# Reworking an Antibody Fv Against a Small Monooxygenase, Replacement by Replacement

## The target and its site

The target is an antibiotic biosynthesis monooxygenase from the bacterium *Sebaldella*, and the sequence shown may be one domain of it. The binder is an antibody Fv, made of a VH and a VL domain. Both are numbered sequentially along the chain shown, not by an antibody scheme.

Target sequence: MVVVTAKMFFNQGKLKEAENILKELIEKTNQEDGCIEYKSYLSNSSSDEIVIIEKWESQAHLDAHMKTKHFTELLPKIGEMCSKKTEISVYSPLI

Starting binder: VH: QVQLQESGPGLVAPSQSLSITCTVSGFLLKNHSLNWVRQPPGKGLEWLGMIESDGDTYYNSALKSRLSISKDNSKSQVFLKMNSLHTDDTARYYCARDSLMEMLYWGQGTTLTVSS VL: DIVLTQSPASLSASVGETVTITCRASGNTDGLVAWYQQKQGKSPQLLVYYSLILADGVPSRFSGSGSGTQYSLKINSLQPEDFGSYYCQHDEAKSSTFGGGTKLEIK

In silico complex, binder last:
């Protein structure tokens, strides 16, 4: 199992505009083979920051996710609304 | 259309200071981070620093004492200033806009020659 | 700070061959590796991001792979227009670093 956190930072007011794009990305991603969990969460310290927490059965499933049409088409649109680079961290289960 | 264009003095004497301007269009400068990258003749790419959308700056640690990056959002311009020039600072200087985790949009670059 | 070591530094190959360029990181990059092509006298162009995603308009003969500290750019069926230099790159939150580059010459 591979766990990913992706922190995204939006320009002021842009997160609201991105919500429908994020909903489509999350919905389609949760239908992918090997997707255990794919959910977005709002930061308590900033109304313009979110984290996506992802759980994949394997690295191969995560690699396949990044090649899907919904990922490659939707992620650039989200990126144009962001104020800085997405912060990505990858984890393995501890316990 | 996203466009970036660098302009600078071309030729500068050693020990002098440099100012290079990156003029952007097709996006709001206040909403994106920009990078400065240089390439000496026949050599590889060297990251110099960046300015974030909010104005925070970060620099290559080896060059930090000589570099200053600033911007004017209303003029769509980013400025690179470098002090105490040496002949080793001869290079092509690029500005580049981030897209997510990569530099997707690059200017054509401007050449700086540091010579007596 | 992460250091990227590219190999080989230079490479000669014939049209139609398959070549592989490698990028080794001094620490884990979490797949945050990009590849750029630079033709003589031109600006760098993004080829691959997130180690494996082709940028828009990049031919399918290019592919990226790798994880952890080891990454590769593969060019299948080499074409004359693939001549130039290739750079890997890793971004951190407040810094960026490039590999030393690989010069690809076509025989």
């Amino acid at each position: 199992m591979v766990v990913v956190t992706a922190k995204m930072f939006f320009n002021q007011g842009k997160l609201k505009e991105a919500e429908n794009i994020l909903k489509e990305l999350i919905e389609k991603t949760n239908q992918e083979d090997g997707c255990i969990e794919y959910k977005s969460y709002l930061s308590n310290s900033s109304s313009d920051e979110i984290v996506i927490i992802e759980k994949w059965e394997s690295q191969a499933h995560l690699d396949a996710h990044m090649k899907t049409k919904h990922f490659t088409e939707l992620l650039p649109k989200i990126g144009e609304m962001c104020s800085k680079k997405t912060e990505i961290s990858v984890y393995s289960p501890l316990i | 259309q996203v466009q970036l264009q660098e302009s600078g003095p071309g030729l500068v004497a050693p020990s002098q200071s440099l100012s290079i301007t990156c003029t952007v269009s097709g996006f709001l400068l206040k909403n994106h981070s920009l990078n400065w990258v240089r390439q000496p003749p026949g050599k590889g790419l060297e990251w110099l620093g960046m300015i974030e959308s909010d104005g925070d700056t970060y620099y290559n640690s080896a060059l930090k004492s000589r570099l200053s990056i600033s911007k004017d959002n209303s003029k769509s311009q980013v400025f690179l200033k470098m002090n105490s020039l040496h002949t080793d600072d001869t290079a092509r200087y690029y500005c580049a806009r981030d897209s997510l985790m990569e530099m997707l949009y690059w200017g054509q670059g401007t050449t700086l020659t540091v010579s007596s | 700070d992460i250091v990227l070591t590219q190999s080989p530094a230079s490479l000669s190959a014939s049209v139609g061959e398959t070549v592989t360029i490698t990028c080794r990181a001094s620490g884990n990059t979490d797949g945050l590796v990009a590849w750029y092509q630079q033709k003589q006298g031109k600006s760098p162009q993004l080829l691959v991001y997130y180690s494996l995603i082709l940028a828009d308009g990049v031919p399918s003969r290019f592919s990226g792979s790798g994880s952890g500290t080891q990454y590769s750019l593969k060019i299948n069926s080499l074409q004359p227009e693939d001549f130039g230099s290739y750079y890997c790159q890793h971004d951190e939150a407040k810094s960026s670093t490039f590999g030393g580059g690989t010069k690809l010459e076509i025989k």

Every structure and every binding outcome described here was computed; nothing was measured.

The site combined three kinds of surface. Target helices supplied a mostly greasy patch (M66, F71, L75) edged by the charged residues D63, K67 and E80. The loop after the second helix added S83, K85 and T86, and a strand added I88 and V90. N11 lay on a separate loop.

In the starting model, VL covered the greasy patch with Y50, L52 and I53 of CDR-L2, while L32 and D30 of CDR-L1 met the strand. VH worked the helix end and the loop: N31 lay against N11, S53 hydrogen-bonded to the backbone of S83, R97 formed a salt bridge with E80, and L100 rested on L75 and G79. Target K85 was held between two acids, VH D98 and VL D91.

Each candidate below carried one or two replacements and was compared with the template, the best design at that point.

## VL Y49W + VL I53F

Following VL Y49W + I53F, binding to the target was predicted to be greatly reduced, so the template stayed as it was. Y49 is a framework residue that only grazed target P76, while I53, in CDR-L2, sat against M66 and F71. With both replacements, the model could not place the binder with any certainty, so no new contacts can be read. Both new side chains are bulky aromatics, and crowding is a possible cause, but the pair cannot be separated.

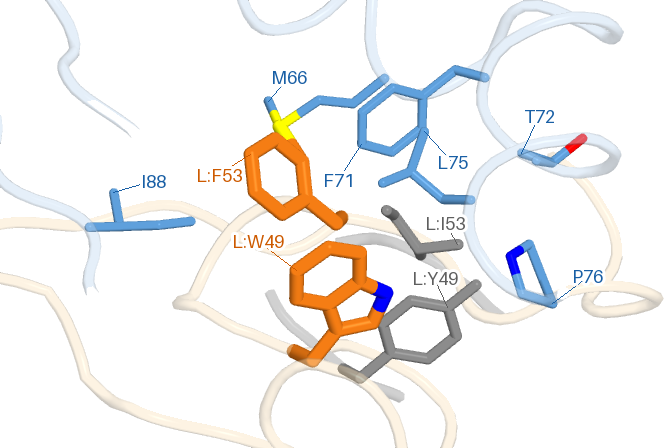
VL Y49W and I53F near target M66, F71 and P76, with the old side chains in gray, the new ones in orange and the target's residues in blue. Dashes in these pictures mark polar contacts in a single prediction; the text follows the consensus of the predictions, so the two can differ.

## VH S53G + VL Y50V

On the matter of VH S53G + VL Y50V, predicted binding suffered badly, and the template was retained. VH S53, in CDR-H2, had hydrogen-bonded through its side chain to the backbone of target S83; glycine has no side chain to do so and only grazed S83. VL Y50 had covered M66, F71, L75 and I88, whereas V50 kept a slight touch on M66. The likely reason is lost reach, since both replacements are smaller. Their separate shares are unknown.

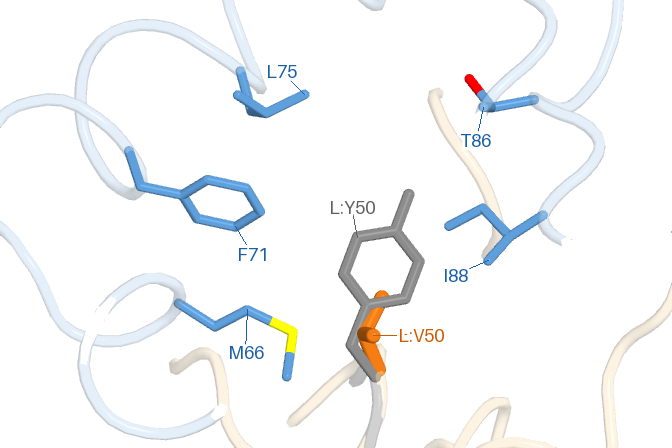
VL Y50V beside target M66, F71, L75 and I88.

## VL L52V

Predicted binding affinity following VL L52V turned out lower, and the template stood. L52, in CDR-L2, had packed against target D63, M66 and K67. Valine still met D63 and M66 but lost K67. Here a single replacement isolates the effect: the shorter side chain probably covered a little less of the helix.

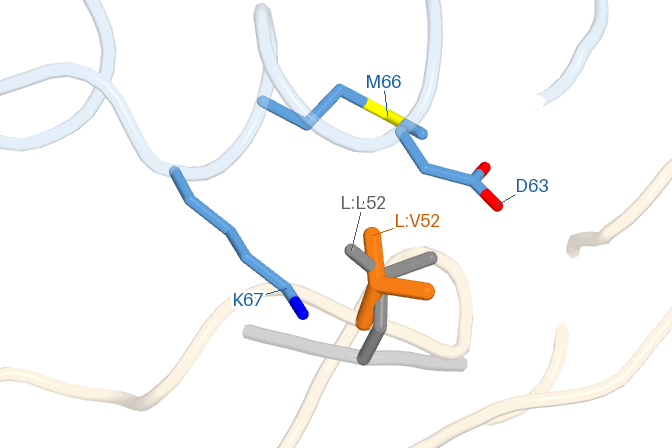
VL L52V beside target D63, M66 and K67.

## VH S53K + VL L52W

Binding of the binder after VH S53K + VL L52W was predicted to be far worse than that of the running best, which was kept. The template had S53 hydrogen-bonded to the backbone of target S83 and L52 packed on D63, M66 and K67. The candidate gave no trustworthy placement on the target, so neither set of contacts can be followed. Both new side chains are much larger than the old, which may have been too much for the space, though the model cannot say at which position.

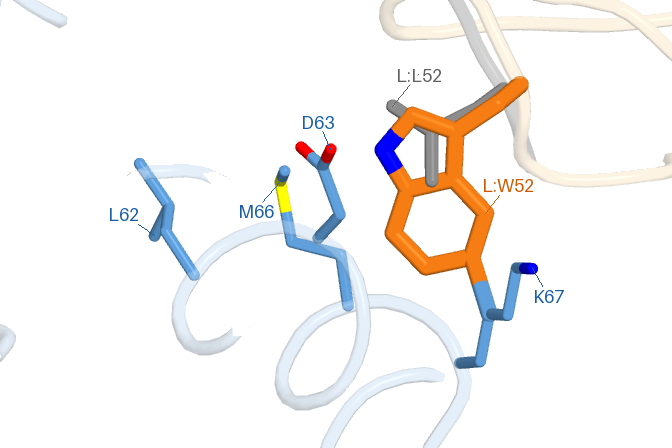
VL L52W beside target D63, M66 and K67.

## VH N31L + VH L100R

A look at VH N31L + L100R gave this predicted call: binding reduced. The template did not change. N31, in CDR-H1, had packed on target N11 and hydrogen-bonded to it through its backbone; L31 kept only the packing. In CDR-H3, R100 touched the same two residues as L100 had, L75 and G79. A plausible reason is that arginine brought a positive charge up to greasy L75, but with two replacements the blame stays shared.

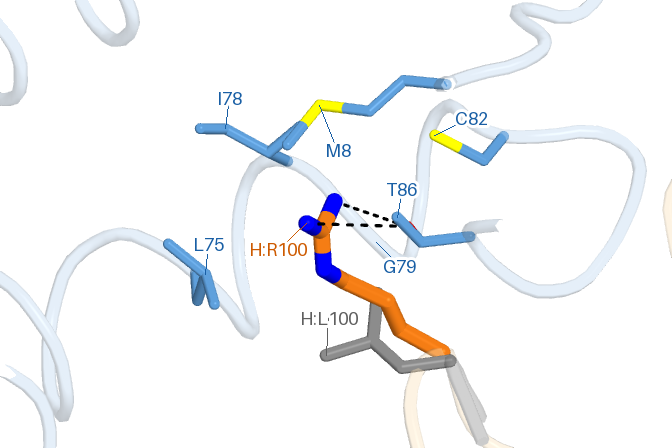
VH L100R beside target L75 and G79.

## VH H32K

If you make VH H32K in this binder, binding to the target is predicted to go up. This candidate became the new template. H32, in CDR-H1, had only brushed target E80, C82 and S83. The lysine side chain hydrogen-bonded to the backbone of E80 and C82, while neighboring N31 lost its backbone hydrogen bond to N11. The longer side chain probably turned a loose contact into a definite one, worth more than the bond given up.

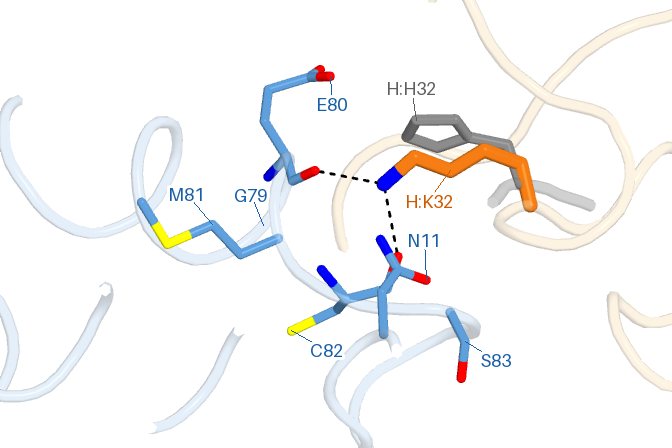
VH H32K beside target E80, C82 and S83.

## VH L100Y + VL L52Y

Following VH L100Y + VL L52Y, predicted binding to the target was much reduced, and the H32K template was kept. VH Y100 held on to target L75 but lost G79. VL Y52 held M66 and K67 but lost D63. There were gains in CDR-H2, where VH E52 packed on K84 and D54 formed a salt bridge with it, yet they did not rescue the candidate. Tyrosine is larger and more polar than leucine, and probably suited one or both places less well.

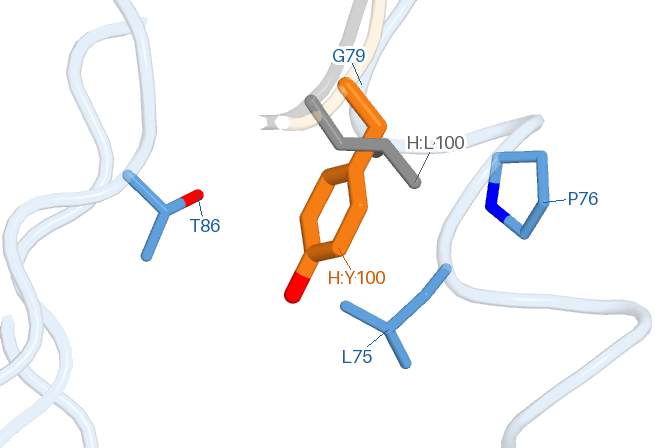
VH L100Y beside target L75 and G79.

## VH S53Y + VL I53F

On the matter of VH S53Y + VL I53F, predicted binding again suffered badly, and the template remained. VH Y53 still lay against target S83 but no longer hydrogen-bonded to its backbone. VL F53 kept both M66 and F71. Nearby, VL L52 let go of K67 and VL A93 let go of E87, while VH K32 gained a hydrogen bond to the backbone of G79. The added bulk may have pushed neighboring contacts out of place; which aromatic did more harm is not resolved.

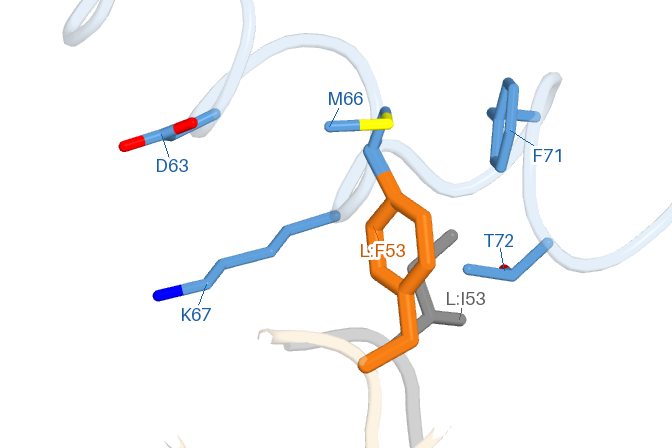
VL I53F beside target M66 and F71.

## VH S99N

Predicted binding affinity following VH S99N turned out essentially unchanged, so the template was not replaced. S99, in CDR-H3, had only grazed target E80. Asparagine grazed E80 and G79 in turn. VH D54 picked up a salt bridge with K84, without visible benefit. The likeliest reading is that the slightly larger polar side chain found no firm partner here.

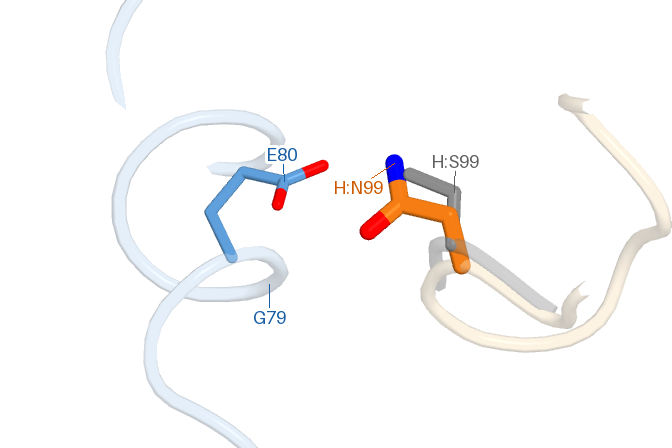
VH S99N beside target G79 and E80.

## VH E52W + VL Y50M

Binding of the binder after VH E52W + VL Y50M was predicted to be worse than that of the running best, and the template was kept. In CDR-H2, VH E52 had formed a salt bridge with target K84; tryptophan packed on K84 instead. VL M50 kept M66 and F71 but lost the strand residue I88. VH K32 gained a hydrogen bond to the backbone of G79, which did not make up the difference. Losing the aromatic ring at VL 50 may have contributed, though the pair leaves this open.

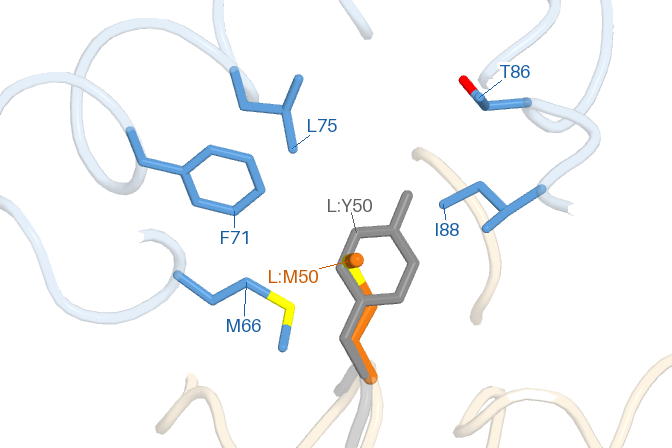
VL Y50M beside target M66, F71 and I88.

## VH K32H + VL I53V

A look at VH K32H + VL I53V gave this predicted call: little or no effect on binding. The template, with K32, was retained. H32 fell back to brushing E80, C82 and S83, and VH N31 regained its backbone hydrogen bond to N11. VL V53 still packed on M66 and F71, although VL Y50 lost I88. Since H32K had helped alone, undoing it might have been expected to cost something. V53 may have offset that cost, but the contacts do not show how.

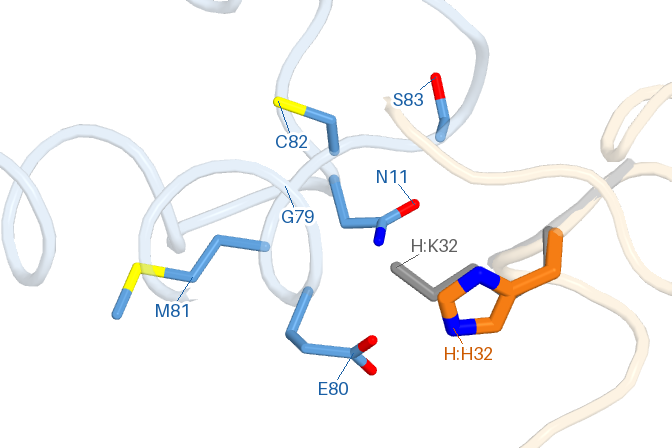
VH K32H beside target E80, C82 and S83.

## VL Y50F + VL I53V

If you make VL Y50F + I53V in this binder, binding to the target is predicted to go up, and this candidate became the template. Neither position changed its partners: F50 packed on target M66, F71 and I88 as Y50 had, and V53 on M66 and F71 as I53 had. The contacts therefore do not explain the gain. One inference is that phenylalanine, lacking tyrosine's hydroxyl, is more at ease against a greasy patch; the share due to V53 is unknown.

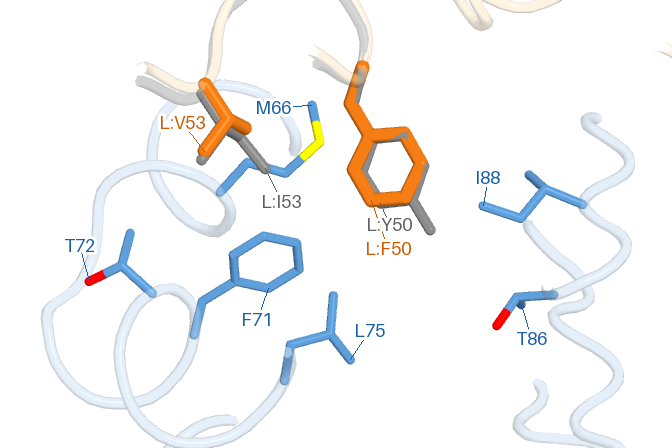
VL Y50F and I53V beside target M66, F71 and I88.

## VH S99N + VL A93P

Following VH S99N + VL A93P, binding to the target was predicted to be enhanced, and the template moved forward once more. This time VH N99 packed on target G79 and E80, and its side chain hydrogen-bonded to the backbone of P76 and E80. In CDR-L3, P93 packed on E87, which A93 had only grazed. VH K32, M50 and M101 gained packing on E80, K85 and I88 respectively, while VH D98 lost its salt bridge with K85. The polar N99 now had firm partners, a probable part of the gain, but P93 arrived with it and cannot be discounted.

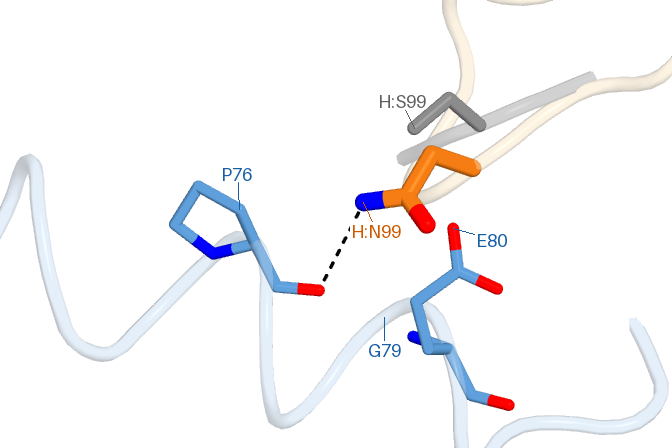
VH S99N beside target P76, G79 and E80.

## VL F50Y + VL L52V

On the matter of VL F50Y + L52V, predicted binding suffered, and the template was kept. Y50 met the same target residues as F50: M66, F71 and I88. V52 lost K67, as it had before. Across the interface, VH K32 and N99 both lost their packing on E80, and N99 lost its hydrogen bond to the backbone of P76. The shorter valine and the returned hydroxyl are both plausible contributors, and the pair does not separate them.

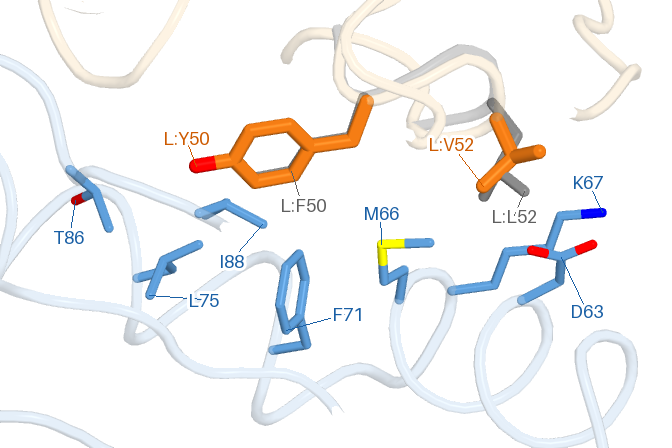
VL F50Y and L52V beside target D63, M66, K67, F71 and I88.

## VL Y49W + VL D91Y

Predicted binding affinity following VL Y49W + D91Y turned out about the same, so the template stood. W49 packed on target F71 and P76, where Y49 had only grazed P76. In CDR-L3, D91 had packed on K85 and formed a salt bridge with it; Y91 found no lasting partner. A greasy contact gained may have balanced a charged one lost, though the two were never tried apart.

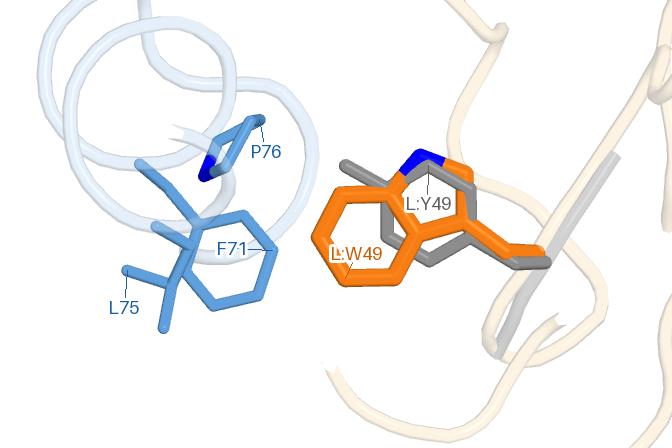
VL Y49W beside target F71 and P76.

## VL L52V + VL D91S

Binding of the binder after VL L52V + D91S was predicted to be on par with that of the running best, which was retained. V52 again kept target D63 and M66 but lost K67. S91 replaced the salt bridge to K85 with a hydrogen bond. Serine, being small and polar, may have kept enough of that contact to limit the cost. Why V52 did no visible harm this time is not clear from the contacts.

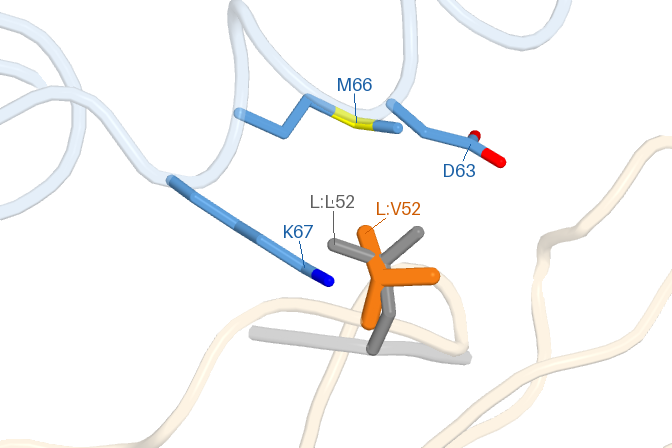
VL L52V beside target D63, M66 and K67.

## VH L34V + VL L52I

A look at VH L34V + VL L52I gave this predicted call: binding essentially unaltered. The template was kept. VH 34, in CDR-H1, had no lasting target contact with either residue. VL I52 kept D63, M66 and K67, as expected of a side chain so close to leucine in size and greasiness. VH M101 lost I88 and VH Y105 lost its packing on E80, with no clear effect on the outcome.

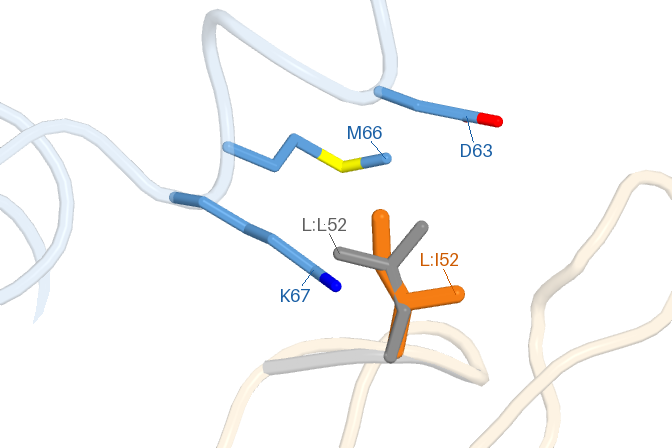
VL L52I beside target D63, M66 and K67.

## VH E52V

If you make VH E52V in this binder, binding to the target is predicted to stay put, so the template was left alone. E52, in CDR-H2, only grazed target K84 in this template, and V52 packed on it. The exchange probably gave up a weak charged contact for a modest greasy one, with little net effect.

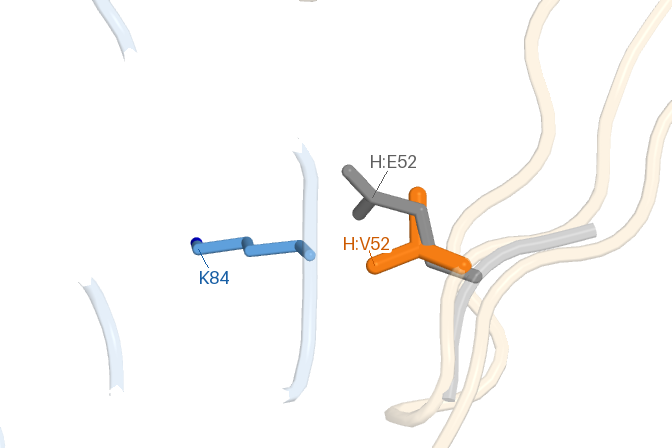
VH E52V beside target K84.

## The final design

The best design overall was the candidate that introduced VH S99N + VL A93P, which also carried VH H32K and VL Y50F + I53V. It was predicted to bind far better than the starting binder.

Final binder: VH: QVQLQESGPGLVAPSQSLSITCTVSGFLLKNKSLNWVRQPPGKGLEWLGMIESDGDTYYNSALKSRLSISKDNSKSQVFLKMNSLHTDDTARYYCARDNLMEMLYWGQGTTLTVSS VL: DIVLTQSPASLSASVGETVTITCRASGNTDGLVAWYQQKQGKSPQLLVYFSLVLADGVPSRFSGSGSGTQYSLKINSLQPEDFGSYYCQHDEPKSSTFGGGTKLEIK

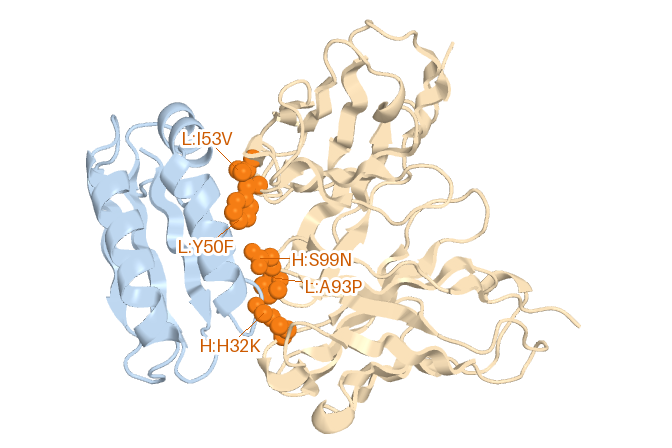
The whole final complex, with the target in pale blue, the binder in pale orange and the side chains that differ from the start as orange spheres.

## What this target wants from a binder

On the greasy helical patch, the predictions favor a snug VL CDR-L2. Position 50 wants an aromatic ring, with phenylalanine ahead of tyrosine; valine and methionine both came in losing pairs. Position 52 wants leucine or isoleucine, long enough to reach D63, M66 and K67. Valine there was worse alone but harmless beside D91S, and the larger tryptophan and tyrosine belonged to badly losing pairs. Position 53 accepts valine or isoleucine, while phenylalanine appeared in two badly losing pairs and is best avoided.

Where VH meets the helix end and loop, the predictions favor polar side chains that reach the target's backbone. Lysine at VH 32 did this and helped alone, although its reversal beside VL I53V cost nothing visible. Asparagine at VH 99 was neutral alone in an earlier template and part of a gain alongside VL A93P, so its value may depend on its surroundings. Serine at VH 53 looks worth keeping: glycine, lysine and tyrosine all fell in badly losing pairs, though never alone. VH 100 seems to want greasy leucine against L75, since arginine and tyrosine both came in losing pairs.

Other positions look more forgiving. An acid at VL 91 suits the positive charge of K85, yet pairs that removed it held level. VH 52 tolerated valine, and VL 49 tolerated tryptophan in one pair but not in another. For this target, then, the predictions favor a close greasy fit from VL, polar reach from VH, and caution with bulk or charge at the buried contacts.